# Mutating a minibinder against the phosphohistidine phosphatase SixA

Target, SixA from Oceanospirillaceae: MKFYLMRHGEAEFTAPSDAQRHLTEQGVALLNRRLDSLKQELHDISCIIHSPYVRTLETAELVSRCFNVSDLYSSDLWTPESSPEKALASLEPYTEHTPLIVTHMPIIAYVEALCCEGNVSSPRSFGCGEISSITADWPAAGLGVLTHRF

Starting binder: DKEAYQLFIDYLNFLKKRIKASPDYKGSSAQELIEAFEEAKKEGKPLEDVFSPEEAAEKLEDLLDFIEETGVASEEIKKLLQELLDEFKEEL

All structures and binding effects here were computed rather than measured, so they may be mistaken.

## F14L

Binder F14, in helix 1, lay against target P80, E81 and P106. Mutating it to leucine left predicted binding about level, and the starting design remained the parent. Leucine reached the same residues while binder R18 gained a salt bridge to target E81, suggesting that an aromatic ring was not essential.

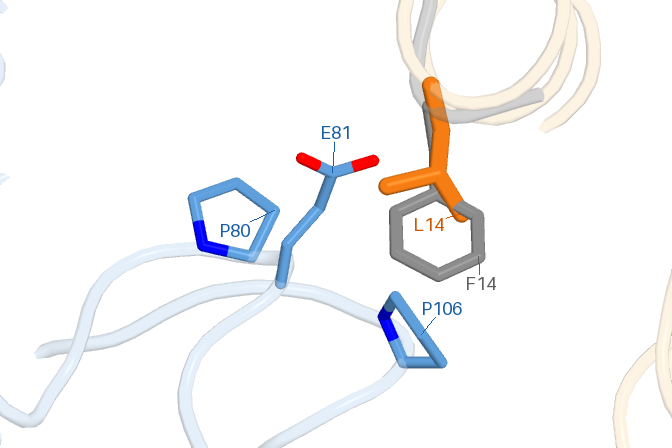
F14L beside target P80, E81 and P106, with the old side chain gray, the new one orange and target residues blue. The close-ups each come from a single predicted structure, whose polar contacts are dashed; the discussion ignores those that don't recur across predictions.

## Y11W/L47Y

Binder Y11 in helix 1 touched target M105, and loop residue L47 touched target F13. With both enlarged, the candidate underperformed badly in silico and was dropped. It could not be placed reliably on the target; either larger ring may have crowded the interface.

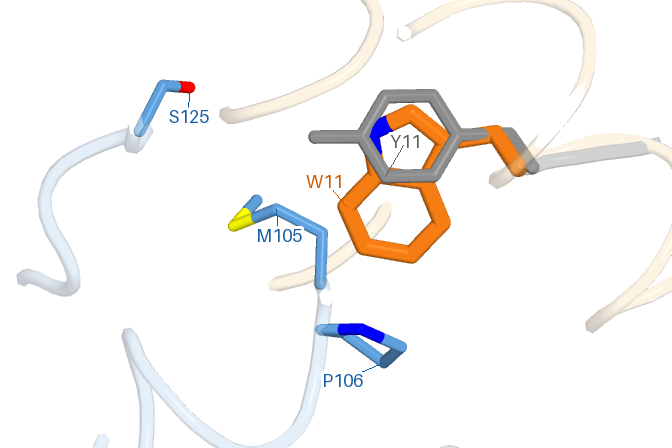
Y11W with target M105, P106 and S125.

## L80I

In helix 4, binder L80 nestled among target M105, P123 and S125. The isoleucine candidate came out far behind in the prediction, so leucine stayed. No dependable binding arrangement emerged. Since these side chains are isomers, branching closer to the backbone probably spoiled the fit or the helix.

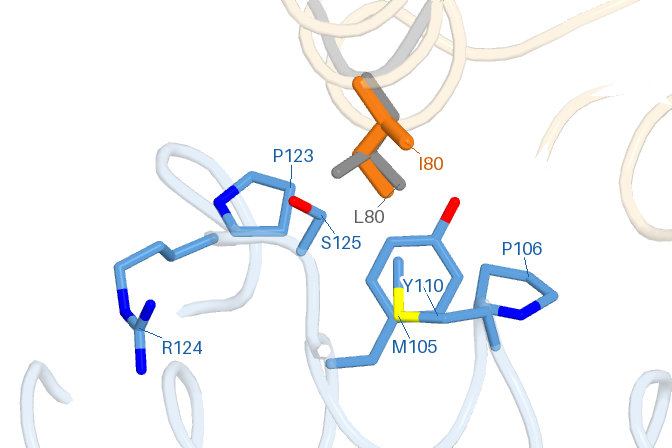
L80I overlaid on the parent's pose, with target M105, P106, Y110, P123, R124 and S125.

## F14Y/K79S

Binder F14 contacted target P80, E81 and P106, while K79 in helix 4 hydrogen-bonded to the backbone of target S121. This candidate was a better predicted binder and became the parent.

Tyrosine kept the same neighbors, serine made no lasting contact, and binder L80 gained contact with target R124. A ring with a polar hydroxyl may suit a patch of prolines and glutamate, but neither mutation was tested alone.

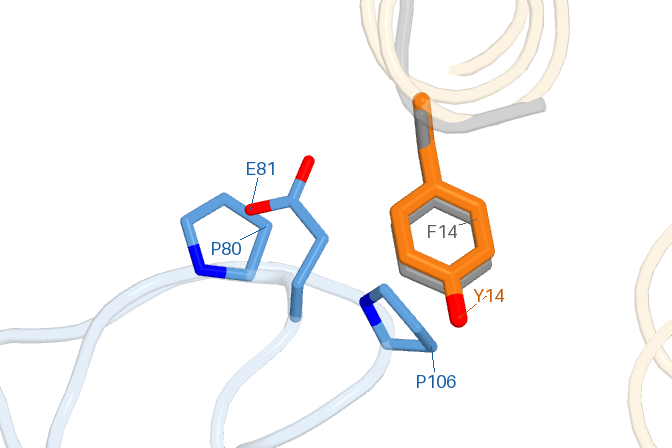
F14Y with target P80, E81 and P106.

## S79V

The binder's new S79 had no consistent partner on the target. Valine was predicted to improve binding and was carried forward.

It rested against target P123, while binder L80 gained target P106 and Y110. The backbone of binder I77 also hydrogen-bonded to Y110, although binder E76 lost target S121. A small nonpolar group meeting the proline ring plausibly helped seat helix 4.

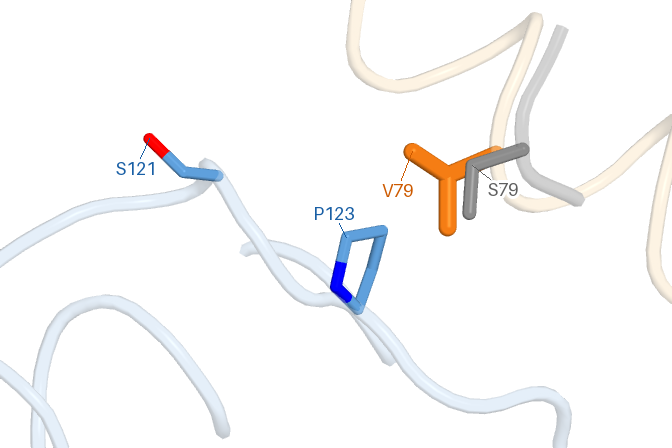
S79V with target S121 and P123.

## A40G

Binder A40, in helix 2, sat against target F13. Glycine made little difference in the prediction and was not kept. It only grazed F13, and some contacts elsewhere disappeared, so the alanine methyl group apparently contributed little.

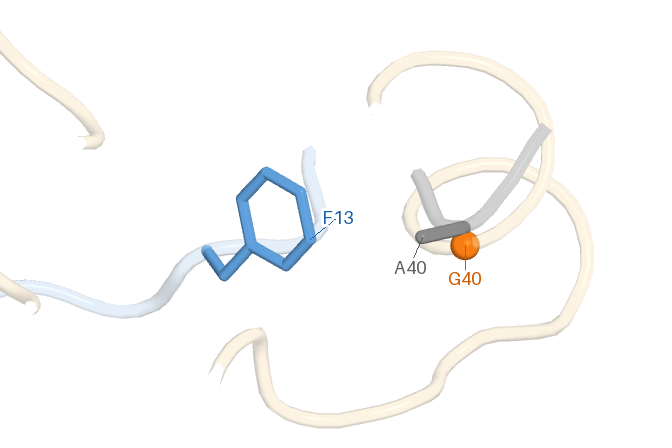
A40G with target F13.

## E76K

Binder E76, in helix 4, lay along target Y110, V120 and P123. Reversing its charge gave a far poorer predicted binder, which was discarded. Lysine still reached Y110 and V120 but lost P123. That small change hardly explains the result, though a preference for negative charge is possible.

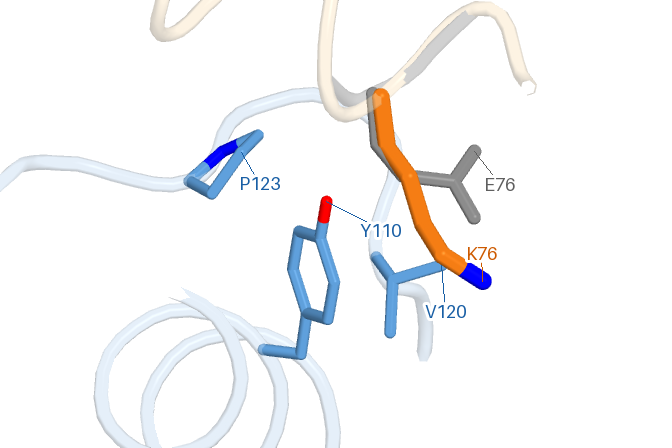
E76K with target Y110, V120 and P123.

## E3A

Early in helix 1, binder E3 touched target C128 and hydrogen-bonded to its backbone. Alanine was predicted to impair binding severely, and the parent stood.

A3 held no stable contact, binder L47 lost target F13, and binder I77 lost its bond to target Y110. The glutamate probably anchored this end of the helix, which a methyl group could not do.

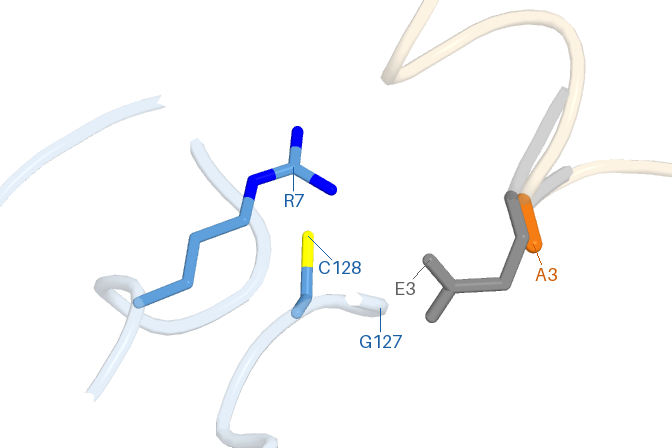
E3A with target R7, G127 and C128.

## Y14S/E83A

Binder Y14 covered target P80, E81 and P106, and E83 in helix 4 hydrogen-bonded to the backbone and side chain of target S125. Shortening both put the candidate far behind in silico, and it was rejected. No convincing complex was modelled. Lost packing against the prolines, lost hydrogen bonding or both could have been responsible.

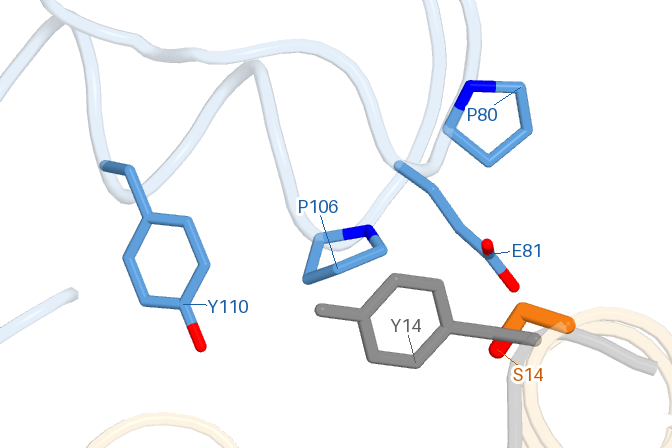
Y14S with target P80, E81, P106 and Y110.

## L47R

From its loop, binder L47 leaned on target F13. Arginine greatly underperformed the parent in silico and was set aside. The binder's placement became uncertain, perhaps because a long, charged side chain suited the nonpolar surroundings of F13 poorly.

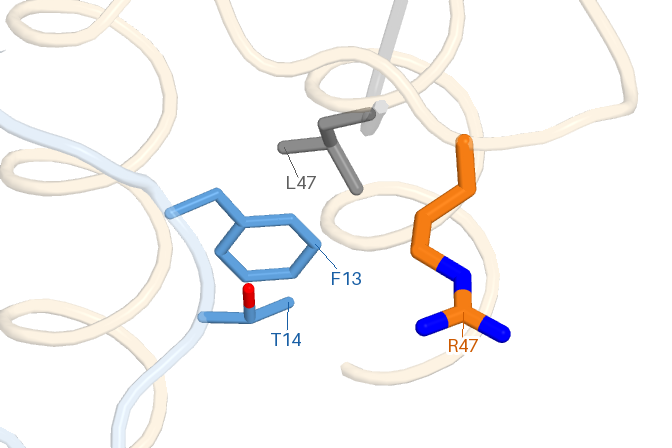
L47R overlaid on the parent's pose, with target F13 and T14.

## K2S/Q6G

In helix 1, binder K2 formed a salt bridge with target E10 and a hydrogen bond with Q26. Binder Q6 touched target E10 and C128 and bonded to the A11 backbone. Trimming both left the prediction essentially unchanged, and the parent was retained.

Serine had no regular partner and glycine merely brushed target R7. However, binder E3 gained a salt bridge to R7 and contact with target G127, which may have offset the losses.

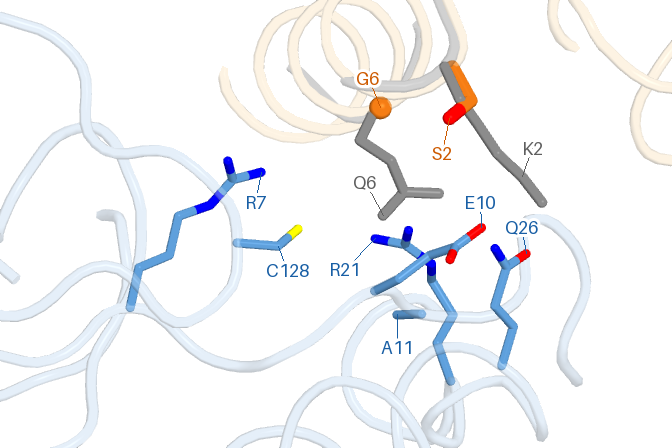
K2S/Q6G with target R7, E10, A11, R21, Q26 and C128.

## D10N/Y11E

Binder D10, in helix 1, formed salt bridges with target R7 and R21, while neighboring Y11 touched target M105. The double mutation was predicted to impair binding greatly and was not adopted.

No trustworthy pose was found. Asparagine removed the charge that paired with the arginines, and glutamate put a charge where a ring had met methionine; either could explain the decline.

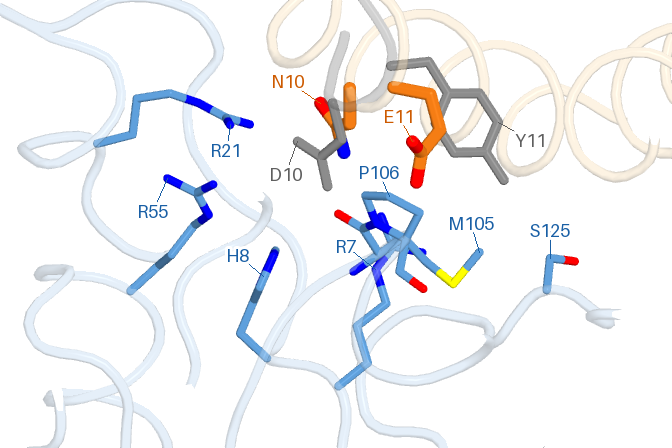
D10N/Y11E overlaid on the parent's pose, with target residues including R7, R21 and M105.

## L7I

Binder L7, in helix 1, contacted target R7 and M105. Isoleucine made a much poorer predicted binder, so the parent was kept. The complex could not be modelled with confidence. As at binder position 80, side-chain shape seemed to matter beyond hydrophobicity alone.

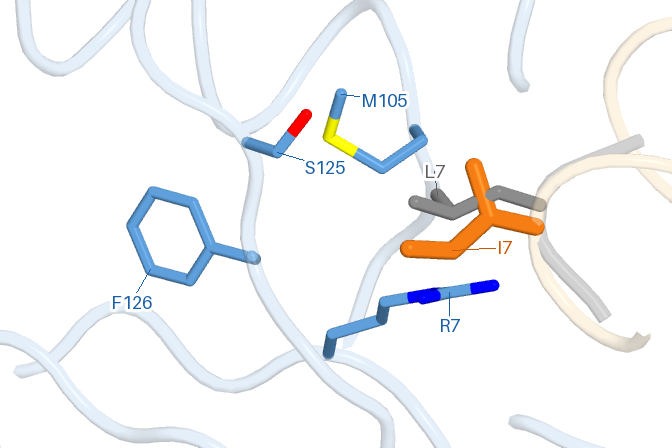
L7I with target R7, M105, S125 and F126.

## I77E/E83Q

In helix 4, binder I77 touched target P106 and bonded through its own backbone to target Y110, while binder E83 bonded to target S125. This candidate came out far ahead in the prediction and became the parent.

Q83 hydrogen-bonded to the backbones of target P123 and S125, E77 only skimmed Y110, and binder L80 lost target R124. Unlike a carboxylate, an amide can donate as well as accept hydrogen bonds, which may suit this stretch of target backbone. The gain cannot be assigned to either mutation alone.

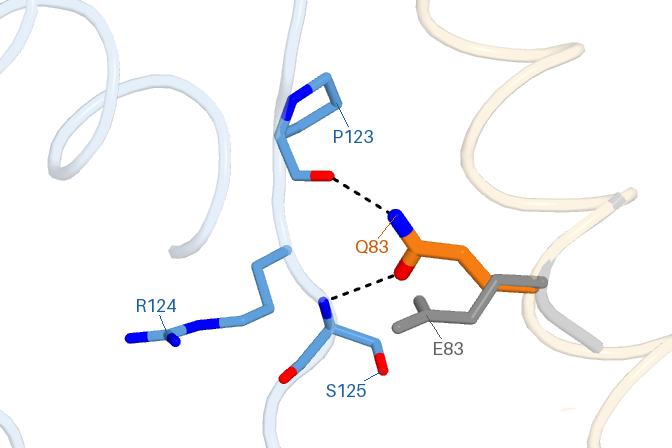
E83Q with target P123, R124 and S125.

## Q6D/D10H

Binder Q6 contacted target E10, A11 and C128, and binder D10 paired with target R7 and R21. Mutating both caused a large drop in predicted binding, and neither change was kept.

D6 formed a salt bridge with R7, while H10 lay against target M105 and bonded to its backbone. The bridge to R21 was gone, so an acid one turn away probably could not replace D10, although the mutations were not separated.

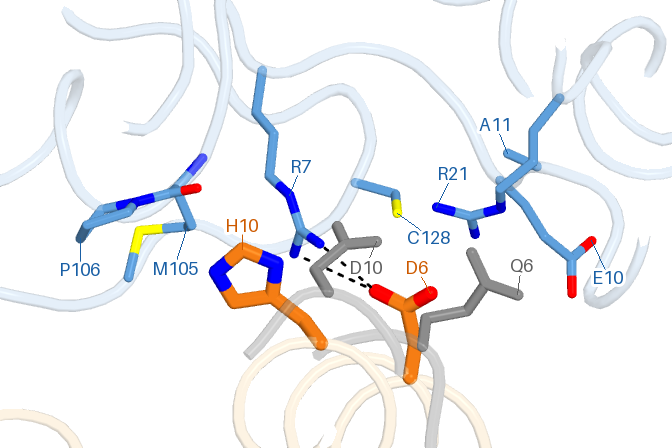
Q6D/D10H with target R7, E10, A11, R21, M105, P106 and C128.

## K41H/E77D

Binder K41, in helix 2, rested on target F13 and T14, and binder E77 lightly contacted target Y110. The candidate roughly matched the parent in silico and did not replace it.

Histidine kept those neighbors and bonded to the backbone of target A15, while aspartate hydrogen-bonded to Y110. Binder L47 lost target F13. The added bonds may have done little more than replace bonds to water.

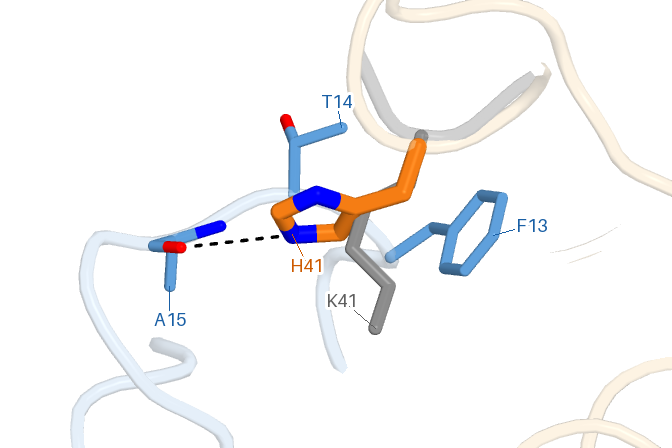
K41H with target F13, T14 and A15.

## Y14R/A40D

Binder Y14 met target P80, E81 and P106, and binder A40 met target F13. With both positions charged, the candidate fell far behind in the prediction and was abandoned. It had no well-defined placement. Burying charge against the prolines or the phenylalanine was possibly costly, despite E81 being a potential partner for arginine.

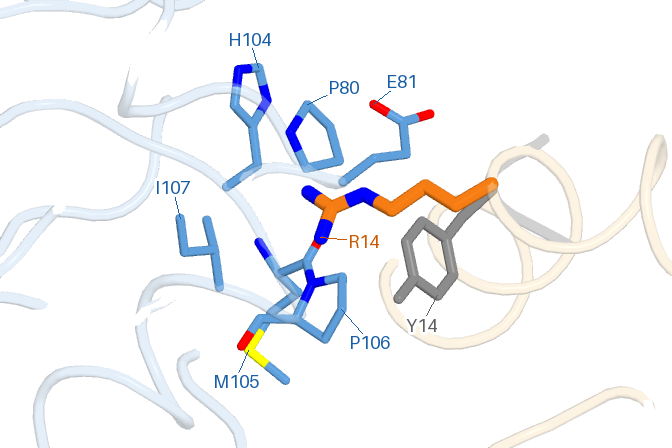
Y14R overlaid on the parent's pose, with target P80, E81, H104, M105, P106 and I107.

## The resulting design and what SixA favors

The best design carried F14Y/I77E/K79V/E83Q. It far outperformed the start in silico and had a confidently predicted interface.

Final binder: DKEAYQLFIDYLNYLKKRIKASPDYKGSSAQELIEAFEEAKKEGKPLEDVFSPEEAAEKLEDLLDFIEETGVASEEEKVLLQQLLDEFKEEL

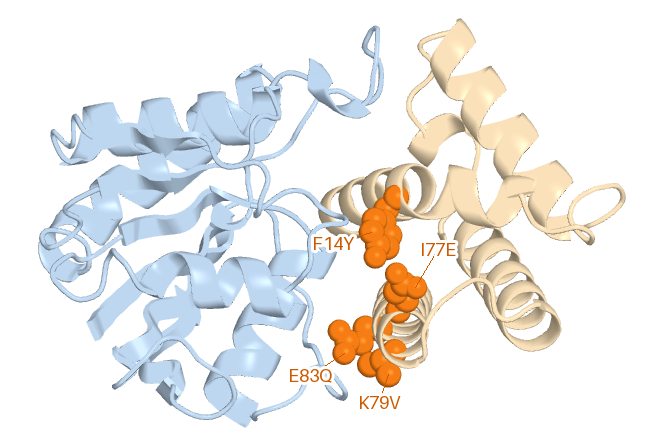
The final complex, with the target pale blue, the binder pale orange and side chains that differ from the start as orange spheres.

On binder helix 1, the predictions favored E3 for the backbone of target C128, an acid at position 10 for target R7 and R21, and L7 and Y11 beside target M105. Binder position 14 accepted leucine, phenylalanine or tyrosine against target P80 and P106. Around target F13, the binder's nonpolar L47 was worth keeping.

On binder helix 4, they favored glutamate at 76, valine at 79 against target P123, leucine at 80, and an acid at 77 together with glutamine at 83 for the target backbone. Binder positions 2, 6, 40 and 41 each tolerated a substitution.

The predictions argued against isoleucine at binder position 7 or 80, alanine at 3, and a positive charge at 47 or 76. Evidence from paired mutations also cautioned, less directly, against removing the charge at 10 or adding one at 11, 14 or 40.